# Mutating a minibinder against a RimI-like acetylase

The surface this binder covers combines aromatic and small side chains on helices, charged residues on strands, and several loops, one of them rich in aspartate and arginine. It belongs to a ribosomal protein S18 acetylase RimI-like enzyme from Micrococcales.

The target sequence, possibly one domain of the enzyme: MNTVTIRSLRVEEWRTYRAVRLAALADAPDAFGGTYDAALAYPEQLWRDWCGQPSWFAFAGDEPVGMVRIARADDRDLPELISMWVAPAARGTSVAADLIGCVLTWARAGGDHGVRLHVIESNLRARALYRRMGFVENEIREQLPNGRVELEAEMIFDR

The starting binder, with 75 residues and three helices: DEDLDRYFEAHEEAVDAFKPSSPKVDELKRRAREEYERLRAELDAATDPRERRRIRRRMRRLIIQYFSYILELDR

Predicted complex (target, then binder):
Amino acid sequence: MNTVTIRSLRVEEWRTYRAVRLAALADAPDAFGGTYDAALAYPEQLWRDWCGQPSWFAFAGDEPVGMVRIARADDRDLPELISMWVAPAARGTSVAADLIGCVLTWARAGGDHGVRLHVIESNLRARALYRRMGFVENEIREQLPNGRVELEAEMIFDR
Amino acid sequence: DEDLDRYFEAHEEAVDAFKPSSPKVDELKRRAREEYERLRAELDAATDPRERRRIRRRMRRLIIQYFSYILELDR
Repeated sequence: MNTVTIRSLRVEEWRTYRAVRLAALADAPDAFGGTYDAALAYPEQLWRDWCGQPSWFAFAGDEPVGMVRIARADDRDLPELISMWVAPAARGTSVAADLIGCVLTWARAGGDHGVRLHVIESNLRARALYRRMGFVENEIREQLPNGRVELEAEMIFDR
Repeated sequence: DEDLDRYFEAHEEAVDAFKPSSPKVDELKRRAREEYERLRAELDAATDPRERRRIRRRMRRLIIQYFSYILELDR
């Protein structure tokens, strides 16, 4: 695991996008709003559309070991870091930080004023990593869906 | 124009089929529809072919952006 490259996918690589999302949902089903079974059923066109959105994938050789993307509903909304995942084999390496770095490079180069994210309050490791990368927690908390009692903290990178 | 309408509707159907309902998802779907209709009205009013192509690109971008956000939102 010493050589890791990070890049975006081309539209023709939608199968790779799908494979990584399915792996993430299988690995950490409670960390994401979607489910493995729903994602398995998505038509090819959805995966192709998503390859065209800002996203980065980490590769150890030819093996994808992580991803992150930027999303927002409208150009007027603050862009949001979502779909952050690192494969178990790449945990404890710089892959997570490197993926977040791609997001920050994107934010600095663009015309947007920042990036937001949401992270479960009990995920102390992720919160510490985001803080080290320059995200600052605010007072906003959101309840997880389906009546779960856990809250997500909002964190902002202000460029 | 009919192709874009079908494209939008296909994305609405994907959300309905694959994403649990919630007040957040419902609000985002409503915003997407409102913005799409606004751009559709601009398209219907435009006569310059270059302007019409620009509006169509914005409509396609809106569809992909809103619905990829909704379907991949972690919450």

Nothing here has been measured: all structures and binding outcomes are computed predictions. Each mutant is made from, and compared with, the best design so far, called the template. Mutations are always in the binder, and the enzyme's residues are marked as the target's.

## D to T at position 74

Carrying D to T at position 74, the design is predicted to be a stronger binder than the starting template. In the binder's C-terminal loop, D74 lies against target F32 and hydrogen-bonds to the backbone of target G33 and S83. T74 keeps the F32 contact and trades those bonds for one to target E152. A neutral hydroxyl plausibly suits this acidic neighbor better than a carboxylate does. The mutant becomes the template.

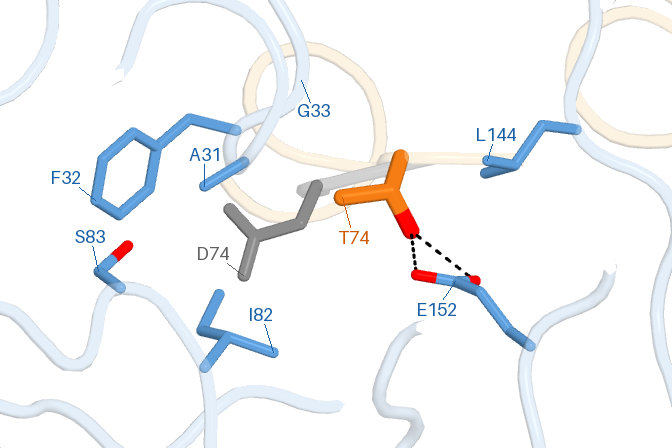
D to T at position 74 near target F32, G33, S83 and E152, with the old side chain gray, the new one orange and target residues blue. Dashes in these pictures mark polar contacts in a single prediction; the description keeps to bonds found in a majority of the models.

## Y to W at position 69

The variant with Y to W at position 69 is predicted to bind far more weakly than the template. On helix 3, Y69 rests across target A71, R72, A73 and E80, hydrogen-bonding to E80. W69 retains only contact with A71 and E80, without the bond. The site seems to suit tyrosine's shape and hydroxyl better than a bulkier ring. Y69 stays.

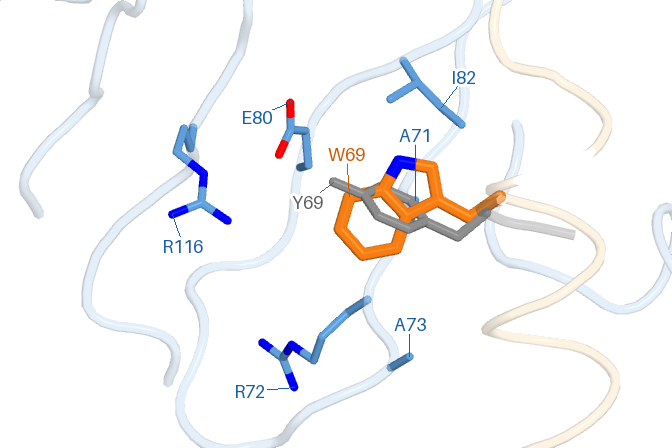
Y to W at position 69, with target A71, R72, A73 and E80.

## S to E at position 68

Introduced into the binder, S to E at position 68 gives a lower predicted affinity. S68, on helix 3, touches target W50 and hydrogen-bonds to target R69. E68 keeps W50, reaches target Q53 and forms a salt bridge with R69. These contacts look favorable and do not explain the loss. The template is unchanged.

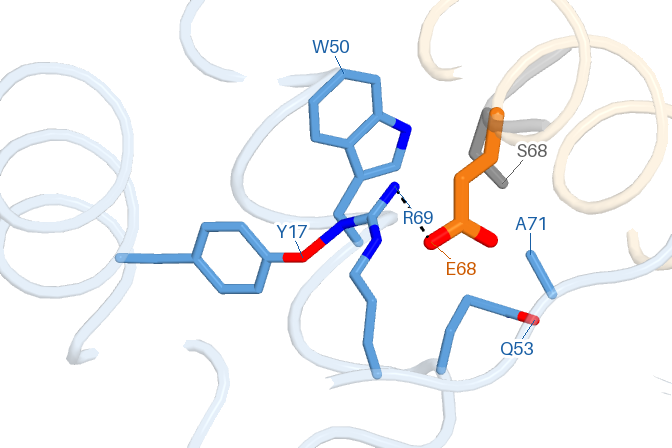
S to E at position 68, with target W50, Q53 and R69.

## E to Y at position 35 and R to F at position 60

For E to Y at position 35 with R to F at position 60, the computed effect on binding is strongly unfavorable. On helix 2, E35 pairs with target R76 while sitting near the like-charged target D74; Y35 instead hydrogen-bonds to target D75. On helix 3, R60 grazes target Q45 and D49, whereas F60 finds no lasting partner. Aromatic rings may suit these polar surroundings poorly, but the effects cannot be separated. Neither mutation is kept.

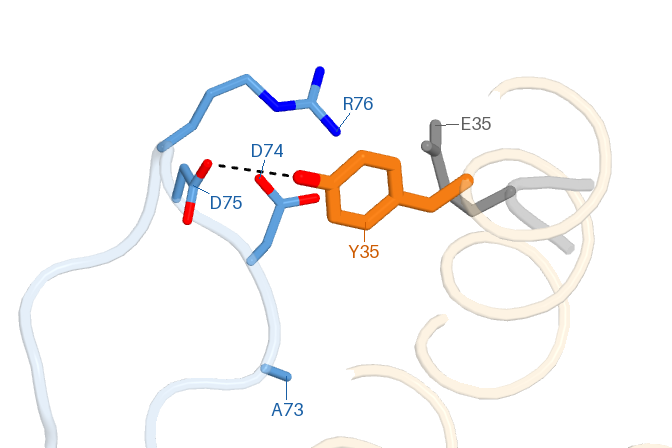
E to Y at position 35, with target D74, D75 and R76.

## L to G at position 73

With L to G at position 73, predicted binding goes up. At the end of helix 3, L73 only brushes target G33, and G73 only brushes target E80 and I82. The gains lie nearby: binder E72 forms a salt bridge with target R21, and binder R75 hydrogen-bonds to the backbone of target D30 and A31. Glycine permits backbone angles that leucine disfavors, which may help the tail settle. This mutant becomes the template.

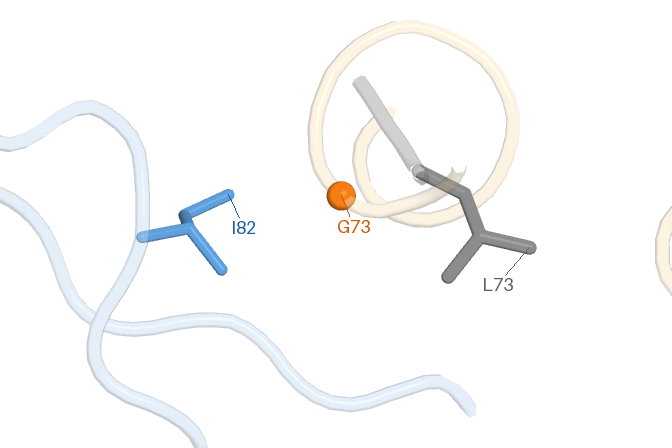
L to G at position 73, beside target I82.

## Y to L at position 69 and R to T at position 75

In terms of modelled binding, Y to L at position 69 with R to T at position 75 is a large step backward. L69 loses tyrosine's hydrogen bond to target E80 and its contact with target R72. The terminal R75 lies among target A31, F32, I120, L144 and P145 and forms a salt bridge with target E152. T75 moves to target L81, M84, H118 and Y130, and the binder's pose shifts. Either mutation could be responsible, and both are dropped.

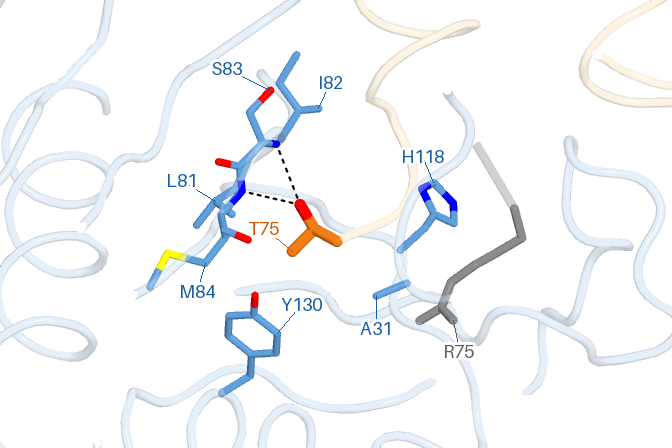
R to T at position 75, with the old binder overlaid on the new pose, near target L81, M84, H118 and Y130.

## H to K at position 11 and R to N at position 31

Carrying H to K at position 11 and R to N at position 31, the binder is predicted to bind more weakly than the template. On helix 1, K11 replaces histidine's hydrogen bond to target D49 with a salt bridge and touches target L46. On helix 2, N31 loses arginine's salt bridge to target D77, and binder E35 parts from target R76. Contacts are gained and lost, leaving the cause unclear. The template stands.

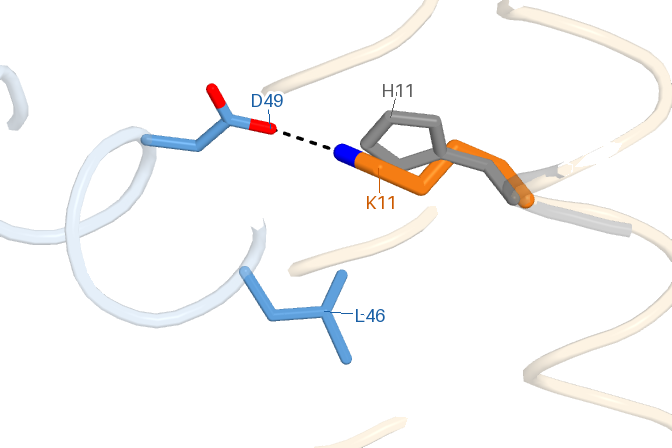
H to K at position 11, with target L46 and D49.

## R to S at position 31 and R to Q at position 61

The variant with R to S at position 31 and R to Q at position 61 is predicted to bind about as well as the template. S31 gives up the salt bridge to target D77. Q61, on helix 3, gives up the bridge to target D75 and merely skims target Q53. Such ion pairs may be worth little because water competes for the charges. The template is retained.

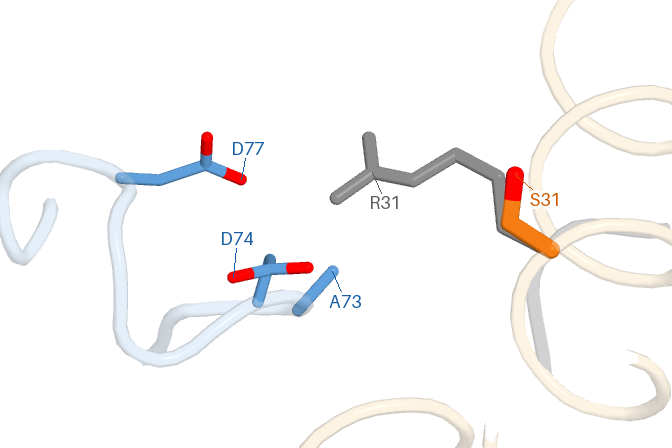
R to S at position 31, with target A73, D74 and D77.

## Y to F at position 7 and R to Q at position 75

Introduced together, Y to F at position 7 and R to Q at position 75 leave predicted affinity essentially conserved. On helix 1, F7 lacks the hydroxyl that bonds to target D49 and leans on target Q45 instead. Q75 makes fewer contacts than arginine but still lies along target L144 and P145 and hydrogen-bonds to target E152. A long, neutral hydrogen-bond donor apparently can serve here. Neither mutation is carried forward.

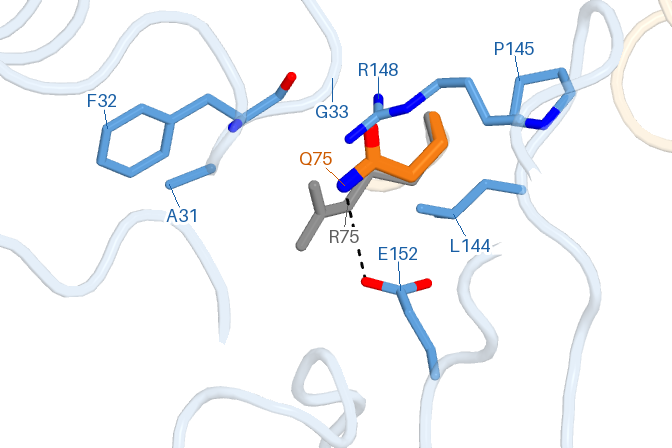
R to Q at position 75, with target L144, P145 and E152.

## E to W at position 72

For E to W at position 72, the computed effect on binding is unfavorable. E72, on helix 3, forms salt bridges with target R21 and R69, hydrogen-bonds to target Y17 and touches target W50. W72 contacts these residues plus target W47 and S83, but loses the polar bonds. Extra bulk seems a poor substitute for a negative charge between arginines. E72 stays.

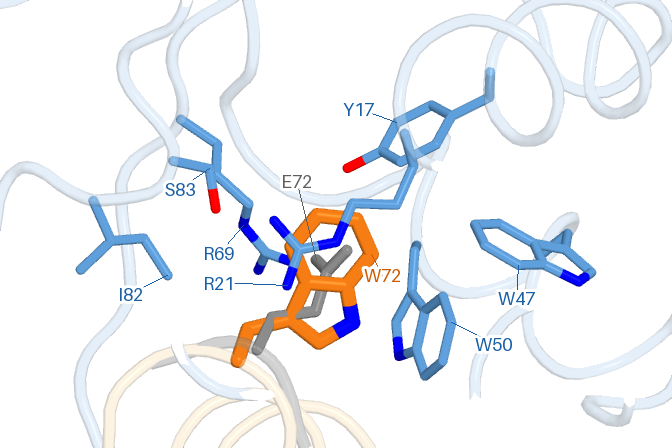
E to W at position 72, among target Y17, R21, W50 and R69.

## F to I at position 18

With F to I at position 18, predicted binding drops sharply. The ring of F18, on helix 1, nestles against target A38, A41 and Y42. In the mutant the pose shifts, and I18 ends up beside target N146. A shorter, branched side chain probably cannot cover the patch as the flat ring does. F18 is retained.

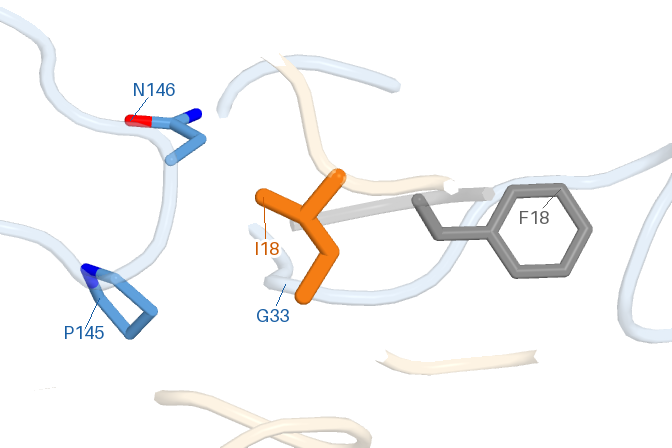
F to I at position 18, with the old binder overlaid on the new pose, near target G33, P145 and N146.

## F to V at position 18 and L to M at position 71

In terms of modelled binding, F to V at position 18 with L to M at position 71 is a step backward. V18 still touches target A38 and Y42 but misses A41. On helix 3, M71 keeps leucine's contact with target W50 and adds Y42. The missing ring is a plausible cause, although methionine's share is unknown. Both mutations are discarded.

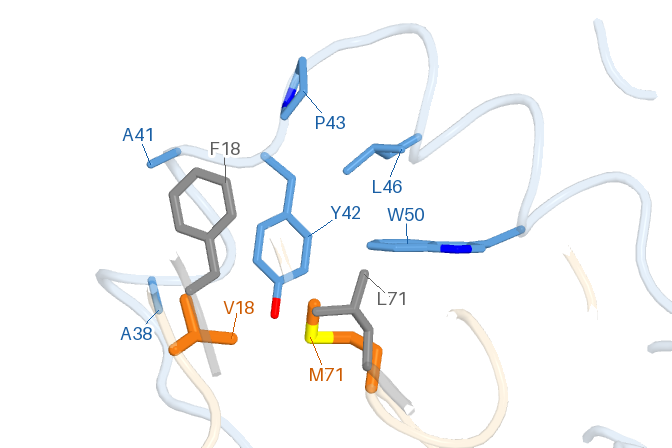
F to V at position 18 and L to M at position 71, with target A38, A41, Y42 and W50.

## R to K at position 31

Carrying R to K at position 31, the binder is expected to bind much like the template. K31 keeps the positive charge but makes no stable target contact, so the salt bridge to target D77 again looks dispensable. This hints that K11, rather than N31, caused the loss when those were paired. The template keeps R31.

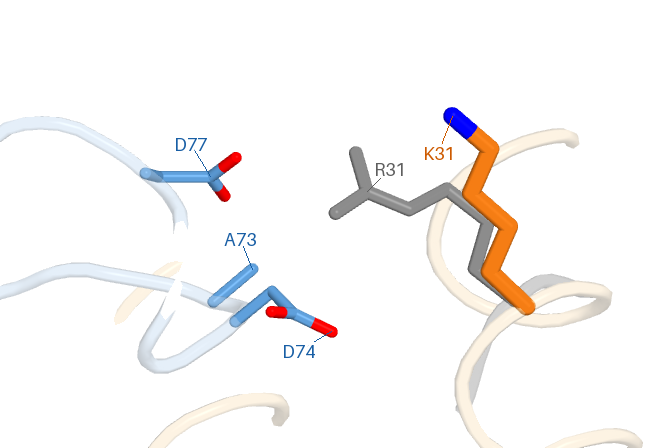
R to K at position 31, with target A73, D74 and D77.

## L to V at position 71

The variant with L to V at position 71 is predicted to bind more weakly than the template. L71 sits against target W50, while V71 touches both W50 and target Y42, so the contacts do not account for the decline. Valine's weaker preference for helices could contribute. L71 stays.

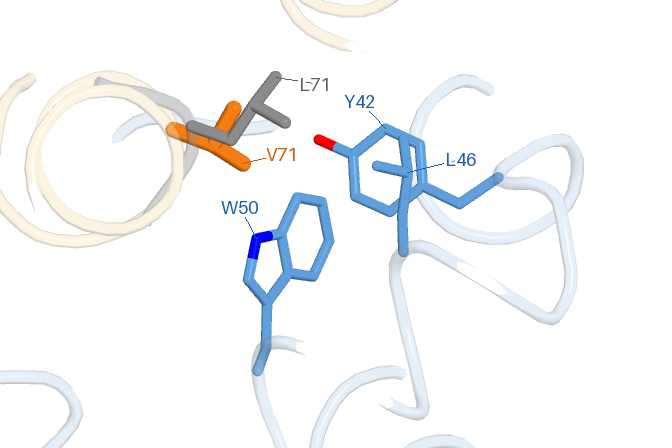
L to V at position 71, with target Y42, L46 and W50.

## E to R at position 35 and S to E at position 68

Introduced together, E to R at position 35 and S to E at position 68 improve predicted affinity. R35 turns the repulsion from target D74 into a salt bridge, though it now sits near the like-charged target R76. E68 lies against target W50 and A71 and replaces serine's hydrogen bond to target R69 with a salt bridge.

E68 alone was unfavorable earlier, which makes it tempting to credit R35. However, the template has since acquired G73, and R35 is never tested alone, so the gain belongs to the pair. This mutant becomes the template.

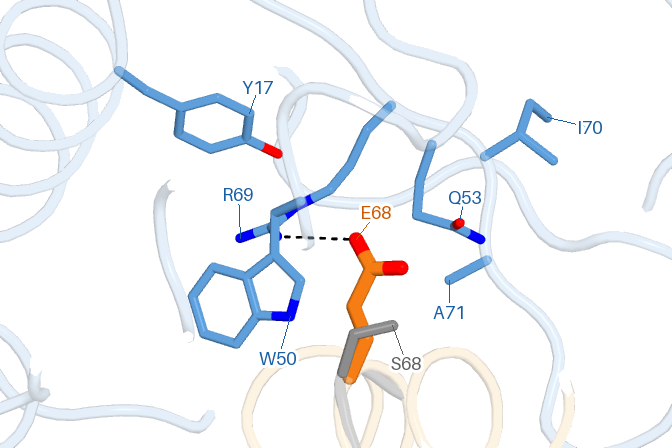
S to E at position 68, with target W50, R69 and A71.

## Q to E at position 65

For Q to E at position 65, the computed effect on binding is about neutral. Q65, on helix 3, hydrogen-bonds to target D75. E65 only grazes target Q53, R72, A73 and D74, and binder R61 also loses its salt bridge to D75. Bonds to this aspartate appear to contribute little. The template keeps Q65.

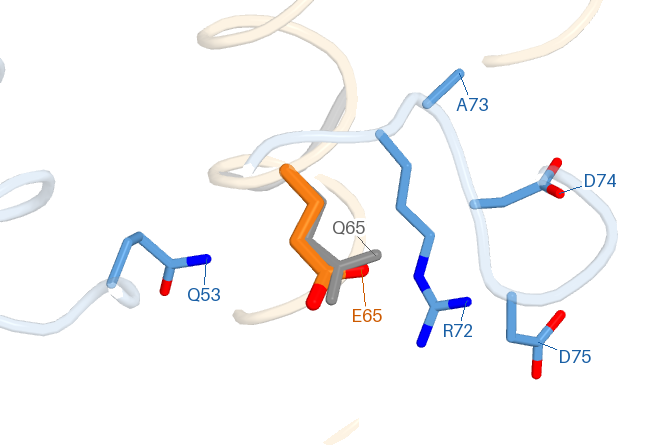
Q to E at position 65, with target Q53, R72, A73, D74 and D75.

## F to L at position 18 and K to M at position 24

With F to L at position 18 and K to M at position 24, predicted binding falls steeply. The mutations remove the ring covering target A38, A41 and Y42 and the helix 2 charge paired with target E142. The mutant cannot be placed reliably on the target, so its contacts are unknown. The loss fits the other replacements of F18, but M24 may contribute. Neither is kept.

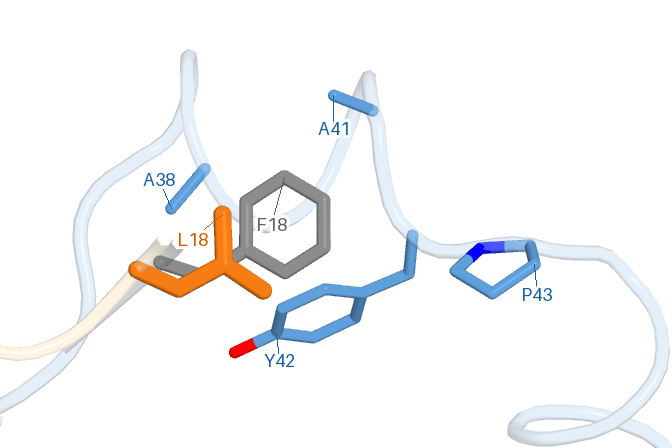
F to L at position 18, with the variant overlaid on the earlier design's pose, near target A38, A41 and Y42.

## E to T at position 68 and R to K at position 75

In terms of modelled binding, E to T at position 68 with R to K at position 75 is a step down from the template. T68 hydrogen-bonds to target W50, but neither it nor binder E72 forms a salt bridge with target R69. K75 preserves most of arginine's contacts, including the bridge to target E152, but loses the hydrogen bond to the target A31 backbone. The losses at R69 are a likely cause, though this pair cannot prove it. The template is unchanged.

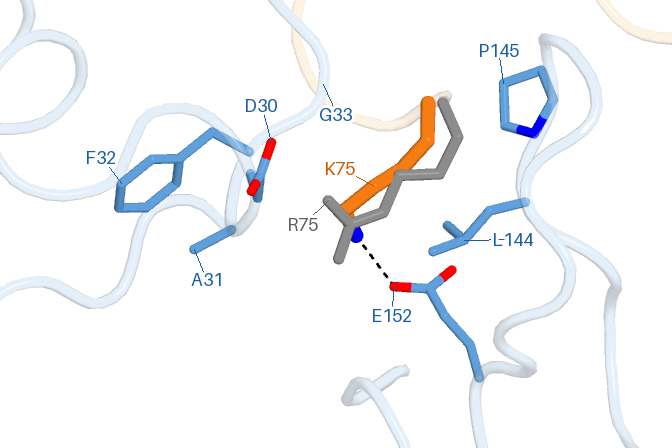
R to K at position 75, with target A31, F32, L144, P145 and E152.

## R to T at position 75

Carrying R to T at position 75, the binder is predicted to bind far more weakly than the template. T75 loses arginine's contacts with target A31, F32, L144, P145 and E152 and hydrogen-bonds to the target H118 backbone instead. Arginine, lysine and glutamine all reach E152, so threonine is probably too short. This mutation could also explain the large loss when it accompanied L69. R75 stays.

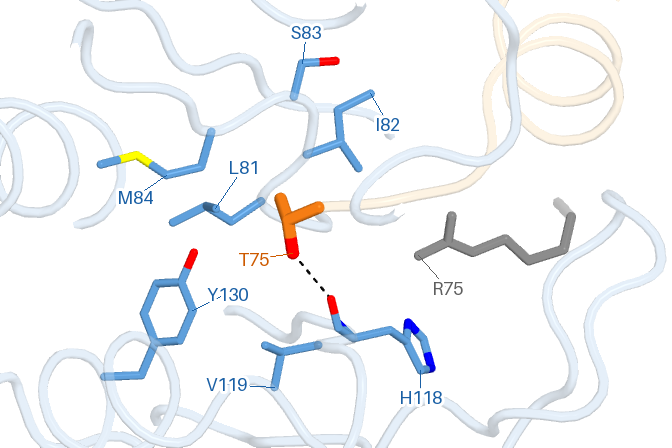
R to T at position 75, with the old binder overlaid on the new pose, near target M84, H118 and Y130.

## The resulting design

The best design carries E to R at position 35, S to E at position 68, L to G at position 73 and D to T at position 74. It is predicted to bind far better than the starting binder, with a confidently modelled interface.

Its sequence: DEDLDRYFEAHEEAVDAFKPSSPKVDELKRRARERYERLRAELDAATDPRERRRIRRRMRRLIIQYFEYILEGTR

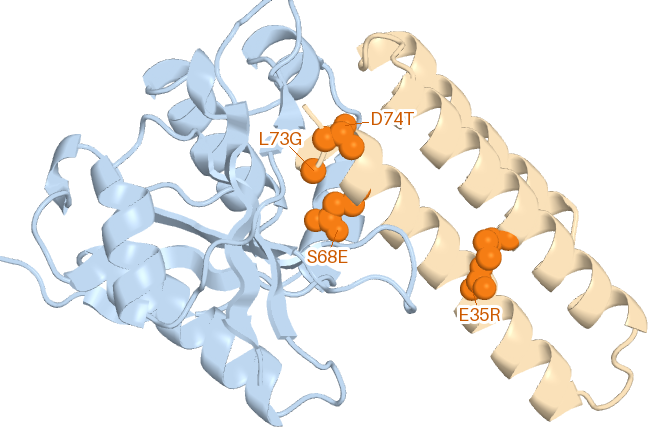
The whole final complex, with the target pale blue, the binder pale orange and the side chains that differ from the start as orange spheres.

## What this target wants from a binder

The predictions favor an interface carried by binder F18, the end of helix 3 and the tail. Position 18 does best with an aromatic ring over target A38, A41 and Y42; every mutant with an aliphatic residue there fares worse. Position 69 favors tyrosine, bonded to target E80. Position 71 favors leucine against target W50, and position 72 a carboxylate between target R21 and R69.

In the tail, the predictions favor glycine at 73, threonine over aspartate at 74, and a long polar side chain at 75 that runs along target L144 and P145 to E152. R35 and E68, facing target D74 and R69, are favored as a pair. The bonds from binder positions 31, 61 and 65 to target D75 and D77 appear expendable.

The predictions argue against tryptophan at 69 or 72, valine at 71, threonine at 75, and giving up the ring at 18. They also warn against judging by contacts alone, since a side chain that touches more of this target can still lower the predicted affinity.